Q: The target is a globin from Sandarakinorhabdus sp., or possibly one domain of it: MTHRDALEASLELAIARNGDPQPAIYARLFALHPAMEAEFWRDTSGRIRGEMLARSFEMLPDLAAPHAPDGGQEIQGWGGAFLSTEAVTHEAYGIPRRVFADFLPIVAAVIRDSCGAGFTPAMAAAWNTVLARGLAVLAGLPMR

The starting antibody Fv, numbered sequentially along each chain, is: VH: QVQLQQSGAELVRPGTSVKISCKASGYTSTNRYIGWVKQRPGHGLEWIGDIVLGNGSTNYNEKFKGKATLTADTSSSTAYMQLSSLTSEDSAVYFCATTRYLKSYWGQGTTLTVSS VL: DIQMTQSSSSFSVSLGDRTTITCKASEDIGGNLAWFQQKPGNAPRLLISGASNLQTGVPSRFSGSGSGKDYTLSITSLQTEDVATYYCQQKKNIQQTFGGGTKLEIK

This is the structural model for those sequences.
């Protein structure tokens, strides 16, 4: 089972057992970053928050996958490029890079909790890889 | 594009059993969840249970334990629901459904008629 | 089990009007609430998950809100294609329950 497969399985199990994780994820994010709740004041329907999470679920499996197509130096895949772009774009609009660094661990924690006893060691390893790679992408971004 | 194709309508006698199938296509993985939902005329929707295709793990609504048995054939990406000891209360449309991330996909429904 | 109550079984509404459909849970479900649309002869269609997360391809005139036990689905400019039965659903702690449904009809 690849890290991509294990990560996808964790997302599916979490949603099957506890439904949409959006409310739990953003509740934790806003508890950690109360000022960010004010930044979402125009998102009265929750639509913007939902679109951000849906894109993350597309990104995360790709971020978990290996991206060394020539067998040499690992290159940034689509998931890493997407995270890079979103972090820079949102930072330009006043959302600190730290918020993205906290978002990924919060997502991982909510998914693990929603899986419960069904969260396997393979899923844990896949999420550890995703978190390490995500933080590395964010750490590699140029300062403003 | 995920698609769920269910077996055709069934007309059966009380006291018998029936097995309804749900074949998933368009998935790239075999560890997907298939949920089952009952809809009687005028009674809305009831969740029956779900099954994980990859490992056969099931969850049941307590009301359907002993009535419904969920199984899967991972190699054909097909989930099955067997309904036993049929009565007129089991006459309904039965749906299978799955979720891929935050999107929901439903089969076309299987009409079961239990008639003496 | 968590009971989901939709207090109105049907509404008659005019085209272009705003309408709301309510759903009440018997206990706090923490925003774990979905809205489905079902037309006769068809399977249900997911409109909204997580109380407020609008699904891709669903018109922006649909919105969801609520927290705790009380949730609403709003349609701000009713169209003829919105004539359907609407169900809420909760998935808290692996058990799932649907509301009884609310049918929208055109006057």
């Amino acid at each position: 089972m690849t890290h991509r497969d294990a990560l996808e399985a964790s997302l599916e199990l979490a949603i099957a057992r506890n439904g949409d994780p959006q409310p739990a994820i953003y509740a934790r994010l806003f508890a950690l970053h109360p000022a960010m709740e004010a930044e979402f004041w125009r998102d009265t329907s929750g639509r913007i928050r939902g679109e951000m999470l849906a894109r993350s679920f597309e990104m995360l499996p790709d971020l978990a996958a290996p991206h060394a197509p020539d067998g040499g130096q690992e290159i940034q895949g689509w998931g890493g490029a997407f995270l890079s772009t979103e972090a820079v774009t949102h930072e330009a609009y006043g959302i600190p890079r730290r918020v993205f660094a906290d978002f990924l661990p919060i997502v991982a924690a909510v998914i693990r909790d929603s899986c419960g006893a069904g969260f396997t060691p393979a899923m844990a390893a896949a999420w550890n890889t995703v978190l390490a790679r995500g933080l590395a992408v964010l750490a590699g971004l140029p300062m403003r | 594009q995920v698609q769920l194709q269910q077996s055709g309508a069934e007309l059966v006698r009380p006291g018998t059993s029936v097995k309804i199938s749900c074949k998933a296509s368009g998935y790239t993985s075999t560890n997907r969840y298939i949920g089952w939902v009952k809809q009687r005329p005028g009674h809305g929707l009831e969740w029956i249970g779900d099954i994980v295709l990859g490992n056969g793990s099931t969850n049941y609504n307590e009301k359907f334990k002993g009535k419904a048995t969920l199984t899967a054939d991972t190699s054909s990406s097909t989930a099955y629901m067997q309904l036993s000891s049929l009565t007129s209360e089991d006459s309904a449309v039965y749906f299978c459904a799955t979720t891929r991330y935050l999107k929901s996909y439903w089969g076309q429904g299987t009409t079961l008629t239990v008639s003496s | 089990d968590i009971q989901m109550t939709q207090s109105s079984s049907s509404f008659s509404v005019s085209l272009g009007d705003r309408t709301t459909i309510t759903c009440k849970a018997s206990e706090d479900i923490g925003g774990n609430l979905a809205w489905f649309q079902q037309k006769p002869g068809n399977a249900p269609r997911l409109l909204i998950s997580g109380a407020s997360n609008l699904q891709t391809g669903v018109p922006s005139r649909f919105s969801g809100s609520g927290s705790g036990k009380d949730y609403t689905l709003s349609i701000t400019s009713l169209q003829t294609e919105d004539v359907a039965t609407y169900y809420c659903q909760q998935k808290k702690n692996i058990q799932q329950t649907f509301g009884g449904g609310t049918k929208l009809e055109i006057k």

A: Every structure and effect here comes from a prediction model, and no binding has been measured.

Q: What happens in the first round, with H:Tyr33 to Leu and H:Tyr101 to Phe?

A: The modelled interaction gets weaker. Originally, H:Tyr33 rests against the target's Ala16, while H:Tyr101 hydrogen-bonds to its Glu8 and touches Leu11. The variant cannot be placed reliably. Phenylalanine lacks tyrosine's hydroxyl, which may matter, but the two substitutions cannot be judged separately. The starting sequence remains the working design.

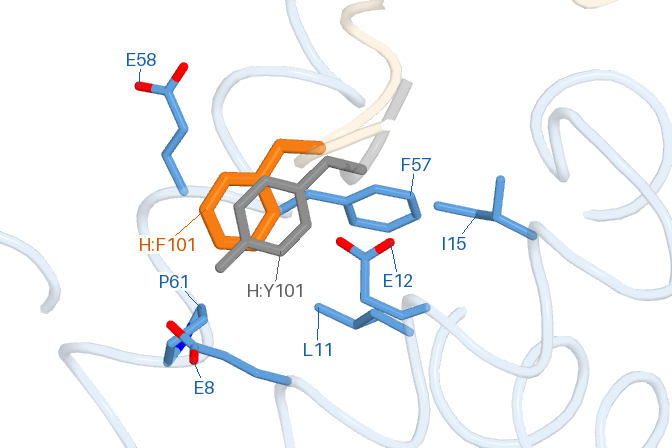
H:Tyr101 to Phe near the target's Glu8 and Leu11, with the old side chain gray, the new one orange and target residues blue. The close-ups each come from a single predicted structure, whose polar contacts are dashed; only those that persist from model to model count as bonds in the text.

Q: What about L:Asn53 to Arg?

A: Predicted affinity rises. The asparagine, in CDR-L2, hydrogen-bonds to the target's Asp20 and touches Gly50. Arginine forms a salt bridge with Asp20, lies against Gln22 and hydrogen-bonds to the Gly50 backbone. Its reach and positive charge seem to suit this acidic spot, although L:Asn32 and L:Ser52 lose hydrogen bonds to the target's backbone. L:Arg53 joins the working design.

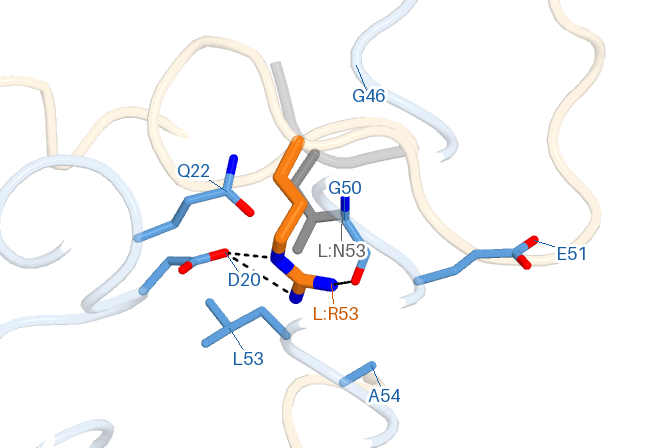
L:Asn53 to Arg beside the target's Asp20, Gln22 and Gly50.

Q: And H:Ser57 to Asp together with L:Asn32 to Arg?

A: The pair comes out ahead in the prediction. L:Asn32, in CDR-L1, only grazes the target's Asn18 and Asp20, whereas arginine hydrogen-bonds to both backbones and to the Asn18 side chain. Nearby, the L:Lys92 backbone gains a hydrogen bond to the target as L:Asn93 and L:Ile94 lose theirs. Neither residue at H:57 makes a lasting contact, so arginine is the likelier contributor, though this round cannot establish that. Both substitutions are carried forward.

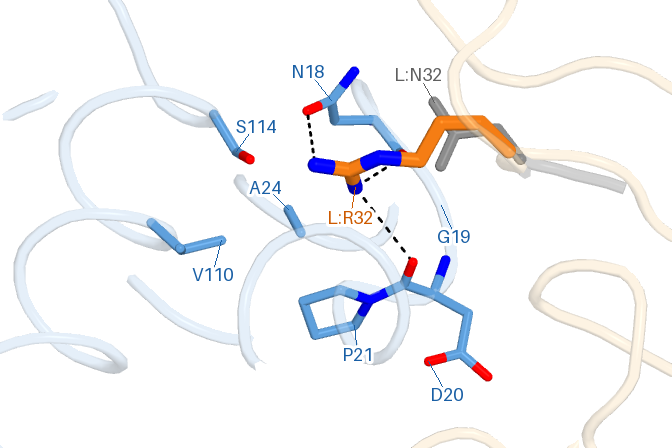
L:Asn32 to Arg with the target's Asn18, Gly19 and Asp20.

Q: How do H:Arg100 to Met and L:Gly31 to Ser fare?

A: They bring a large predicted loss and are dropped. H:Arg100 only brushes the target's Glu12, and L:Gly31 its Pro23. The variant has no dependable placement, and such faint contacts do not explain why.

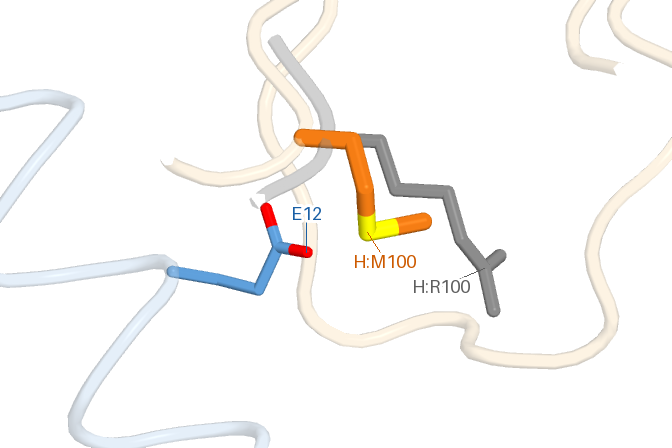
H:Arg100 to Met, overlaid on the earlier pose, near the target's Glu12.

Q: What does H:Tyr101 to Phe do alone?

A: It is predicted to weaken binding greatly. This CDR-H3 tyrosine hydrogen-bonds to the target's Glu8 and sits against Phe57 and Glu58. Phenylalanine merely touches Glu8, the antibody shifts, and H:Leu102 leaves the target's Leu53 and Phe57. New salt bridges elsewhere do not compensate. Since only a hydroxyl is removed, its bond to Glu8 probably helps hold the loop in position. Tyrosine stays.

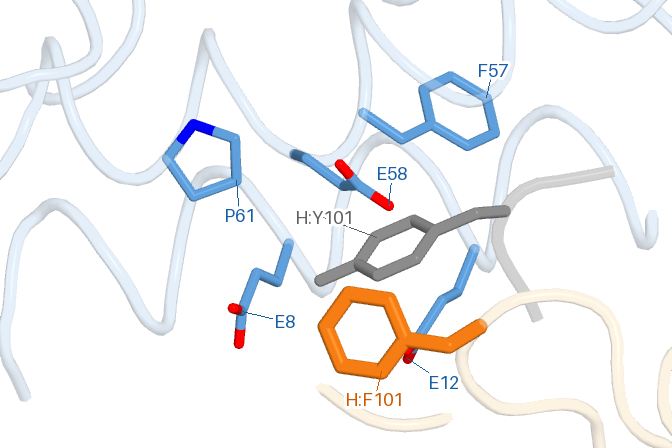
H:Tyr101 to Phe among the target's Glu8, Phe57 and Glu58.

Q: What comes of H:Asn59 to Val with L:Ser49 to Lys?

A: Predicted affinity falls sharply, so neither is kept. H:Asn59 has only a glancing contact with the target's Arg17, but L:Ser49, a framework residue, hydrogen-bonds to its Asp20. The model finds no convincing arrangement for the variant. Lysine complements aspartate in charge yet may be too long here, and the valine could also be responsible.

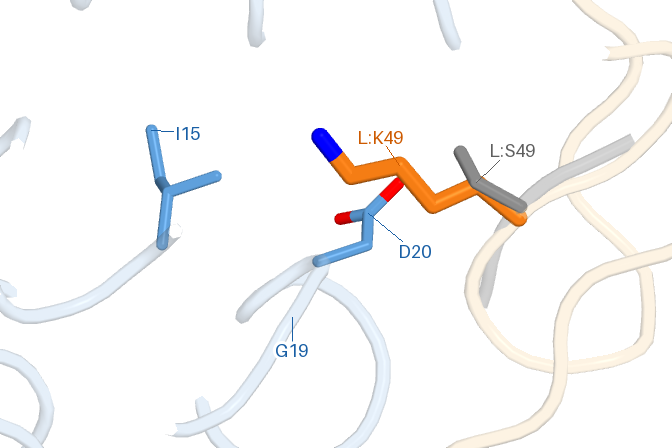
L:Ser49 to Lys, overlaid on the earlier pose, near the target's Ile15, Gly19 and Asp20.

Q: And L:Gly31 to Val?

A: It comes out far behind in the prediction and is discarded. Glycine makes only fleeting contact with the target's Pro23, yet with valine the complex cannot be modelled with confidence. There may be no room for a side chain, or CDR-L1 may need a backbone shape that glycine adopts more easily.

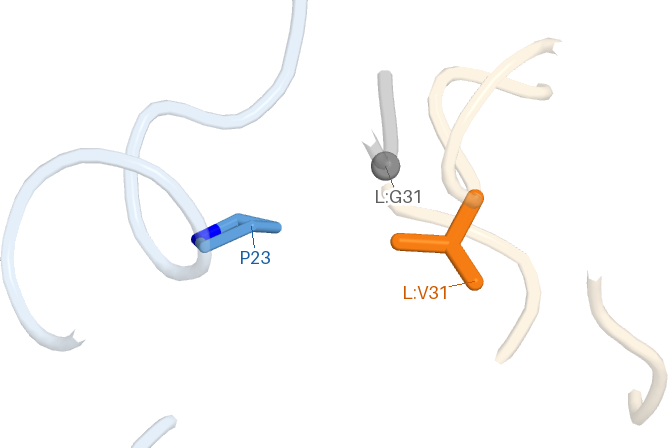
L:Gly31 to Val near the target's Pro23.

Q: What about returning L:Arg53 to Asn, along with L:Lys92 to Arg?

A: The prediction is essentially unchanged. Asparagine gives up the salt bridge to the target's Asp20 and the Gly50 contacts, but hydrogen-bonds to Asp20 and Gln22. L:92 bonds to the target's Asn18 through its backbone with either side chain. Arginine at L:53 therefore looks replaceable in this setting, unless L:Arg92 offsets a loss. The working design keeps L:Arg53 and L:Lys92.

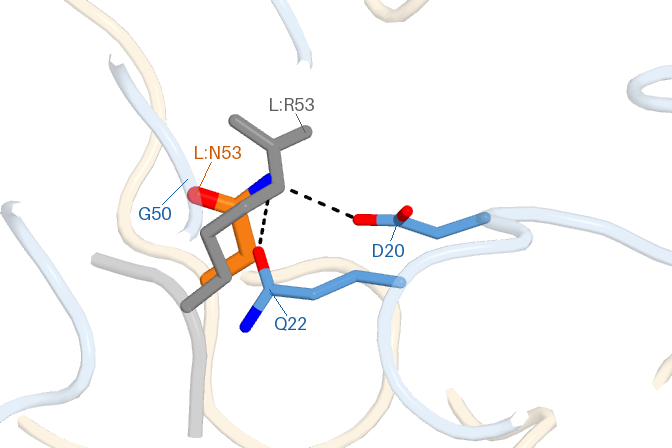
L:Arg53 to Asn beside the target's Asp20, Gln22 and Gly50.

Q: How about H:Thr99 to Lys and L:Gly31 to Met?

A: The modelled interaction gets much weaker, and both are rejected. H:Thr99 lies against the target's Ile15, and L:Gly31 skims Pro23. No trustworthy complex emerges. A long, charged lysine may suit that nonpolar contact poorly, but replacing the glycine could be enough, as it is with valine.

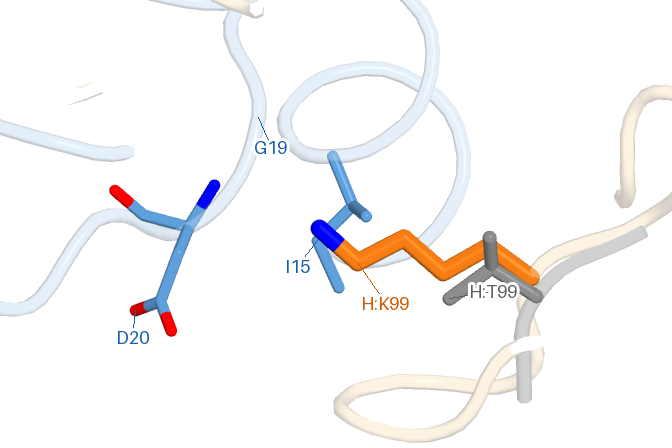
H:Thr99 to Lys, overlaid on the earlier pose, near the target's Ile15, Gly19 and Asp20.

Q: What is the effect of L:Arg32 to Ala?

A: Predicted affinity falls. Arginine's hydrogen bonds to the target's Asn18 and Asp20 disappear, leaving alanine in marginal contact with Asn18. The L:Lys92 backbone also loses its bond to Asn18. This lone substitution supports the idea that a long hydrogen-bond donor secures that stretch of the target, and arginine is retained.

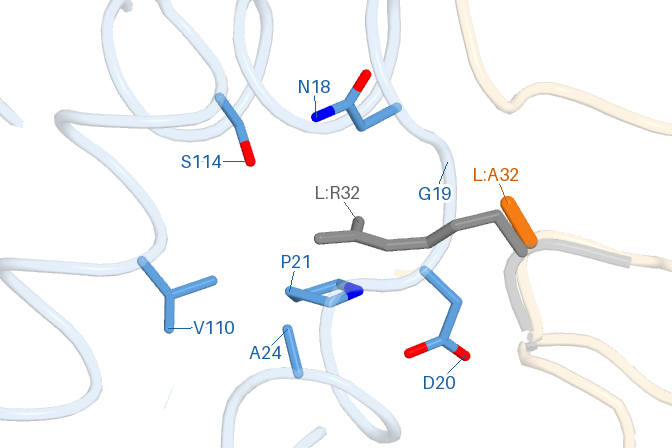
L:Arg32 to Ala with the target's Asn18, Gly19 and Asp20.

Q: And L:Ser49 to Thr?

A: The result is a large predicted loss. Serine's hydrogen bond to the target's Asp20 goes, and threonine finds no stable contact. The antibody moves, separating H:Tyr101 from the target's Glu8 and H:Leu102 from Ile15. Threonine still has a hydroxyl, so its extra methyl probably crowds a tight site, a reading that also fits the lysine variant. Serine stays.

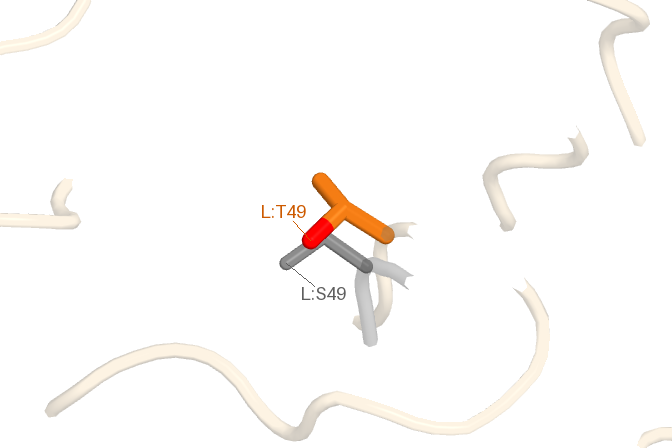
L:Ser49 to Thr, with the old binder overlaid on the new pose and no target residue near enough to draw.

Q: What does H:Ser29 to Thr do?

A: Predicted affinity holds about level. This CDR-H1 serine just grazes the target's Glu8, and threonine makes no persistent contact, so little seems to be at stake. The L:Asn93 backbone gains a hydrogen bond to the target's Arg17 without evident benefit. The working design is unaltered.

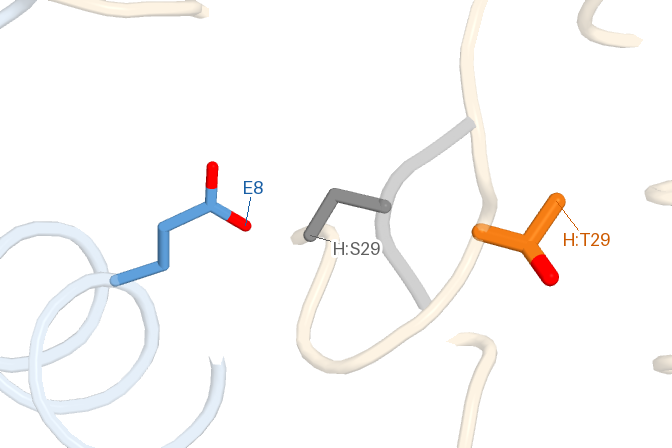
H:Ser29 to Thr near the target's Glu8.

Q: What about H:Tyr33 to Arg?

A: It is predicted to weaken binding severely and is set aside. The tyrosine covers the target's Glu12, Leu13 and Ala16, while the arginine variant has no reliable placement. Despite the nearby glutamate, a long, positive side chain may be ill suited to the nonpolar Leu13 and Ala16, and the target's Arg17 could repel it.

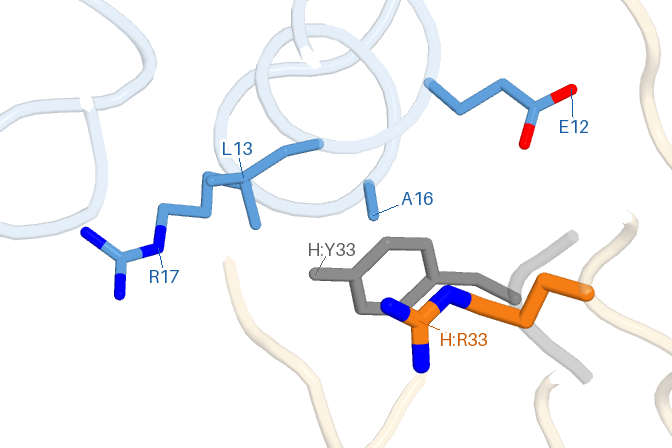
H:Tyr33 to Arg near the target's Glu12, Leu13, Ala16 and Arg17.

Q: How do H:Asn31 to Phe and L:Arg32 to His fare?

A: They come out far behind in the prediction. Phenylalanine keeps the asparagine's contact with the target's Ala9 and adds Met1. Histidine keeps the hydrogen bond to the target's Asp20 backbone but loses Asn18. Losing Asn18 probably hurts, but the drop exceeds that with alanine, and the contacts do not show which substitution makes the difference. Neither is adopted.

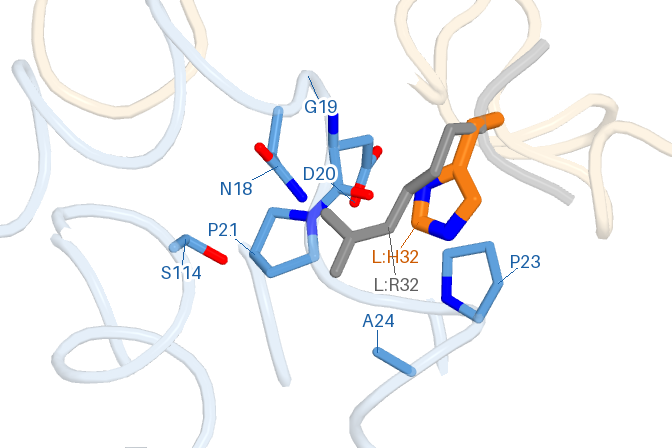
L:Arg32 to His with the target's Asn18, Asp20 and Pro23.

Q: And L:Arg32 to Ser with L:Thr56 to Arg?

A: The modelled interaction gets weaker. Like alanine, serine hardly reaches the target's Asn18, and the L:Lys92 backbone bond is lost again. L:Thr56 has no steady partner, whereas arginine there forms a salt bridge with the target's Glu51 but also approaches the like-charged Arg55. Whatever it contributes does not rescue the pair, and both are dropped.

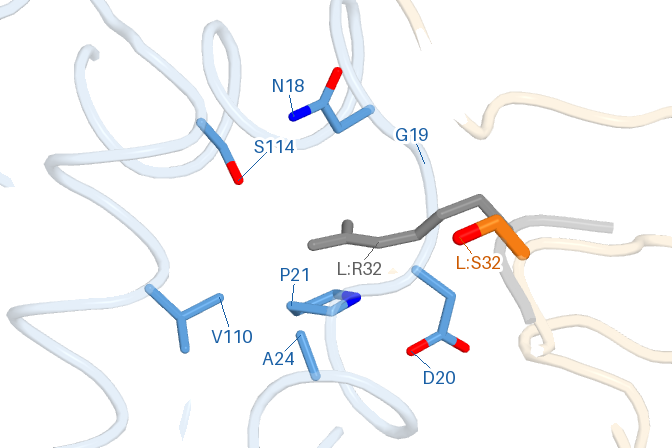
L:Arg32 to Ser with the target's Asn18, Gly19 and Asp20.

Q: What happens with H:Tyr33 to Val?

A: It gives a predicted gain. Valine gives up the target's Glu12 but keeps Leu13 and Ala16. Meanwhile H:Asp50 and the earlier addition H:Asp57 form salt bridges with the target's Arg17, which loses contact with L:Ile94. A compact nonpolar residue plausibly leaves Arg17 room to reach those aspartates. Leucine might have been expected to help too, but it appears only alongside the damaging H:Phe101. Valine is kept.

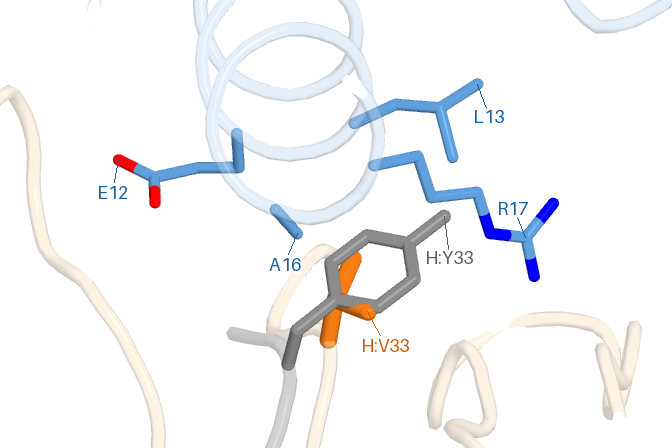
H:Tyr33 to Val near the target's Glu12, Leu13, Ala16 and Arg17.

Q: Which design is best overall?

A: The one combining H:Tyr33 to Val, H:Ser57 to Asp, L:Asn32 to Arg and L:Asn53 to Arg. It comes out far ahead of the start in the prediction, with a confidently modelled interface.

Its sequence is: VH: QVQLQQSGAELVRPGTSVKISCKASGYTSTNRVIGWVKQRPGHGLEWIGDIVLGNGDTNYNEKFKGKATLTADTSSSTAYMQLSSLTSEDSAVYFCATTRYLKSYWGQGTTLTVSS VL: DIQMTQSSSSFSVSLGDRTTITCKASEDIGGRLAWFQQKPGNAPRLLISGASRLQTGVPSRFSGSGSGKDYTLSITSLQTEDVATYYCQQKKNIQQTFGGGTKLEIK

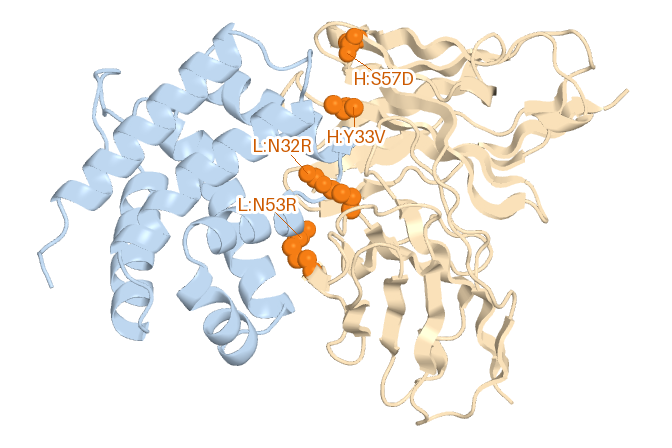
The whole final complex, with the target pale blue, the binder pale orange and side chains that differ from the start as orange spheres.

Q: So what does this target want from a binder?

A: The predictions favor a tyrosine at H:101, with its hydroxyl available to the target's Glu8. Beside it, H:Leu102 fills a nonpolar patch of the target's Ile15, Leu53, Ala54 and Phe57, and H:Thr99 meets Ile15 and Glu12. H:33 does best as a small hydrophobic residue over the target's Leu13 and Ala16, with aspartates at H:50 and H:57 to receive its Arg17.

On the light chain, they favor hydrogen-bond donors around the target's Asn18 and Asp20: a long arginine at L:32, a small serine at L:49, and arginine at L:53, where asparagine may also serve.

They argue against removing the H:101 hydroxyl, shortening L:32, enlarging L:49, replacing L:Gly31 or putting arginine at H:33. Even a residue that scarcely meets the target, or a change of one methyl group, can decide whether the modelled interface holds together.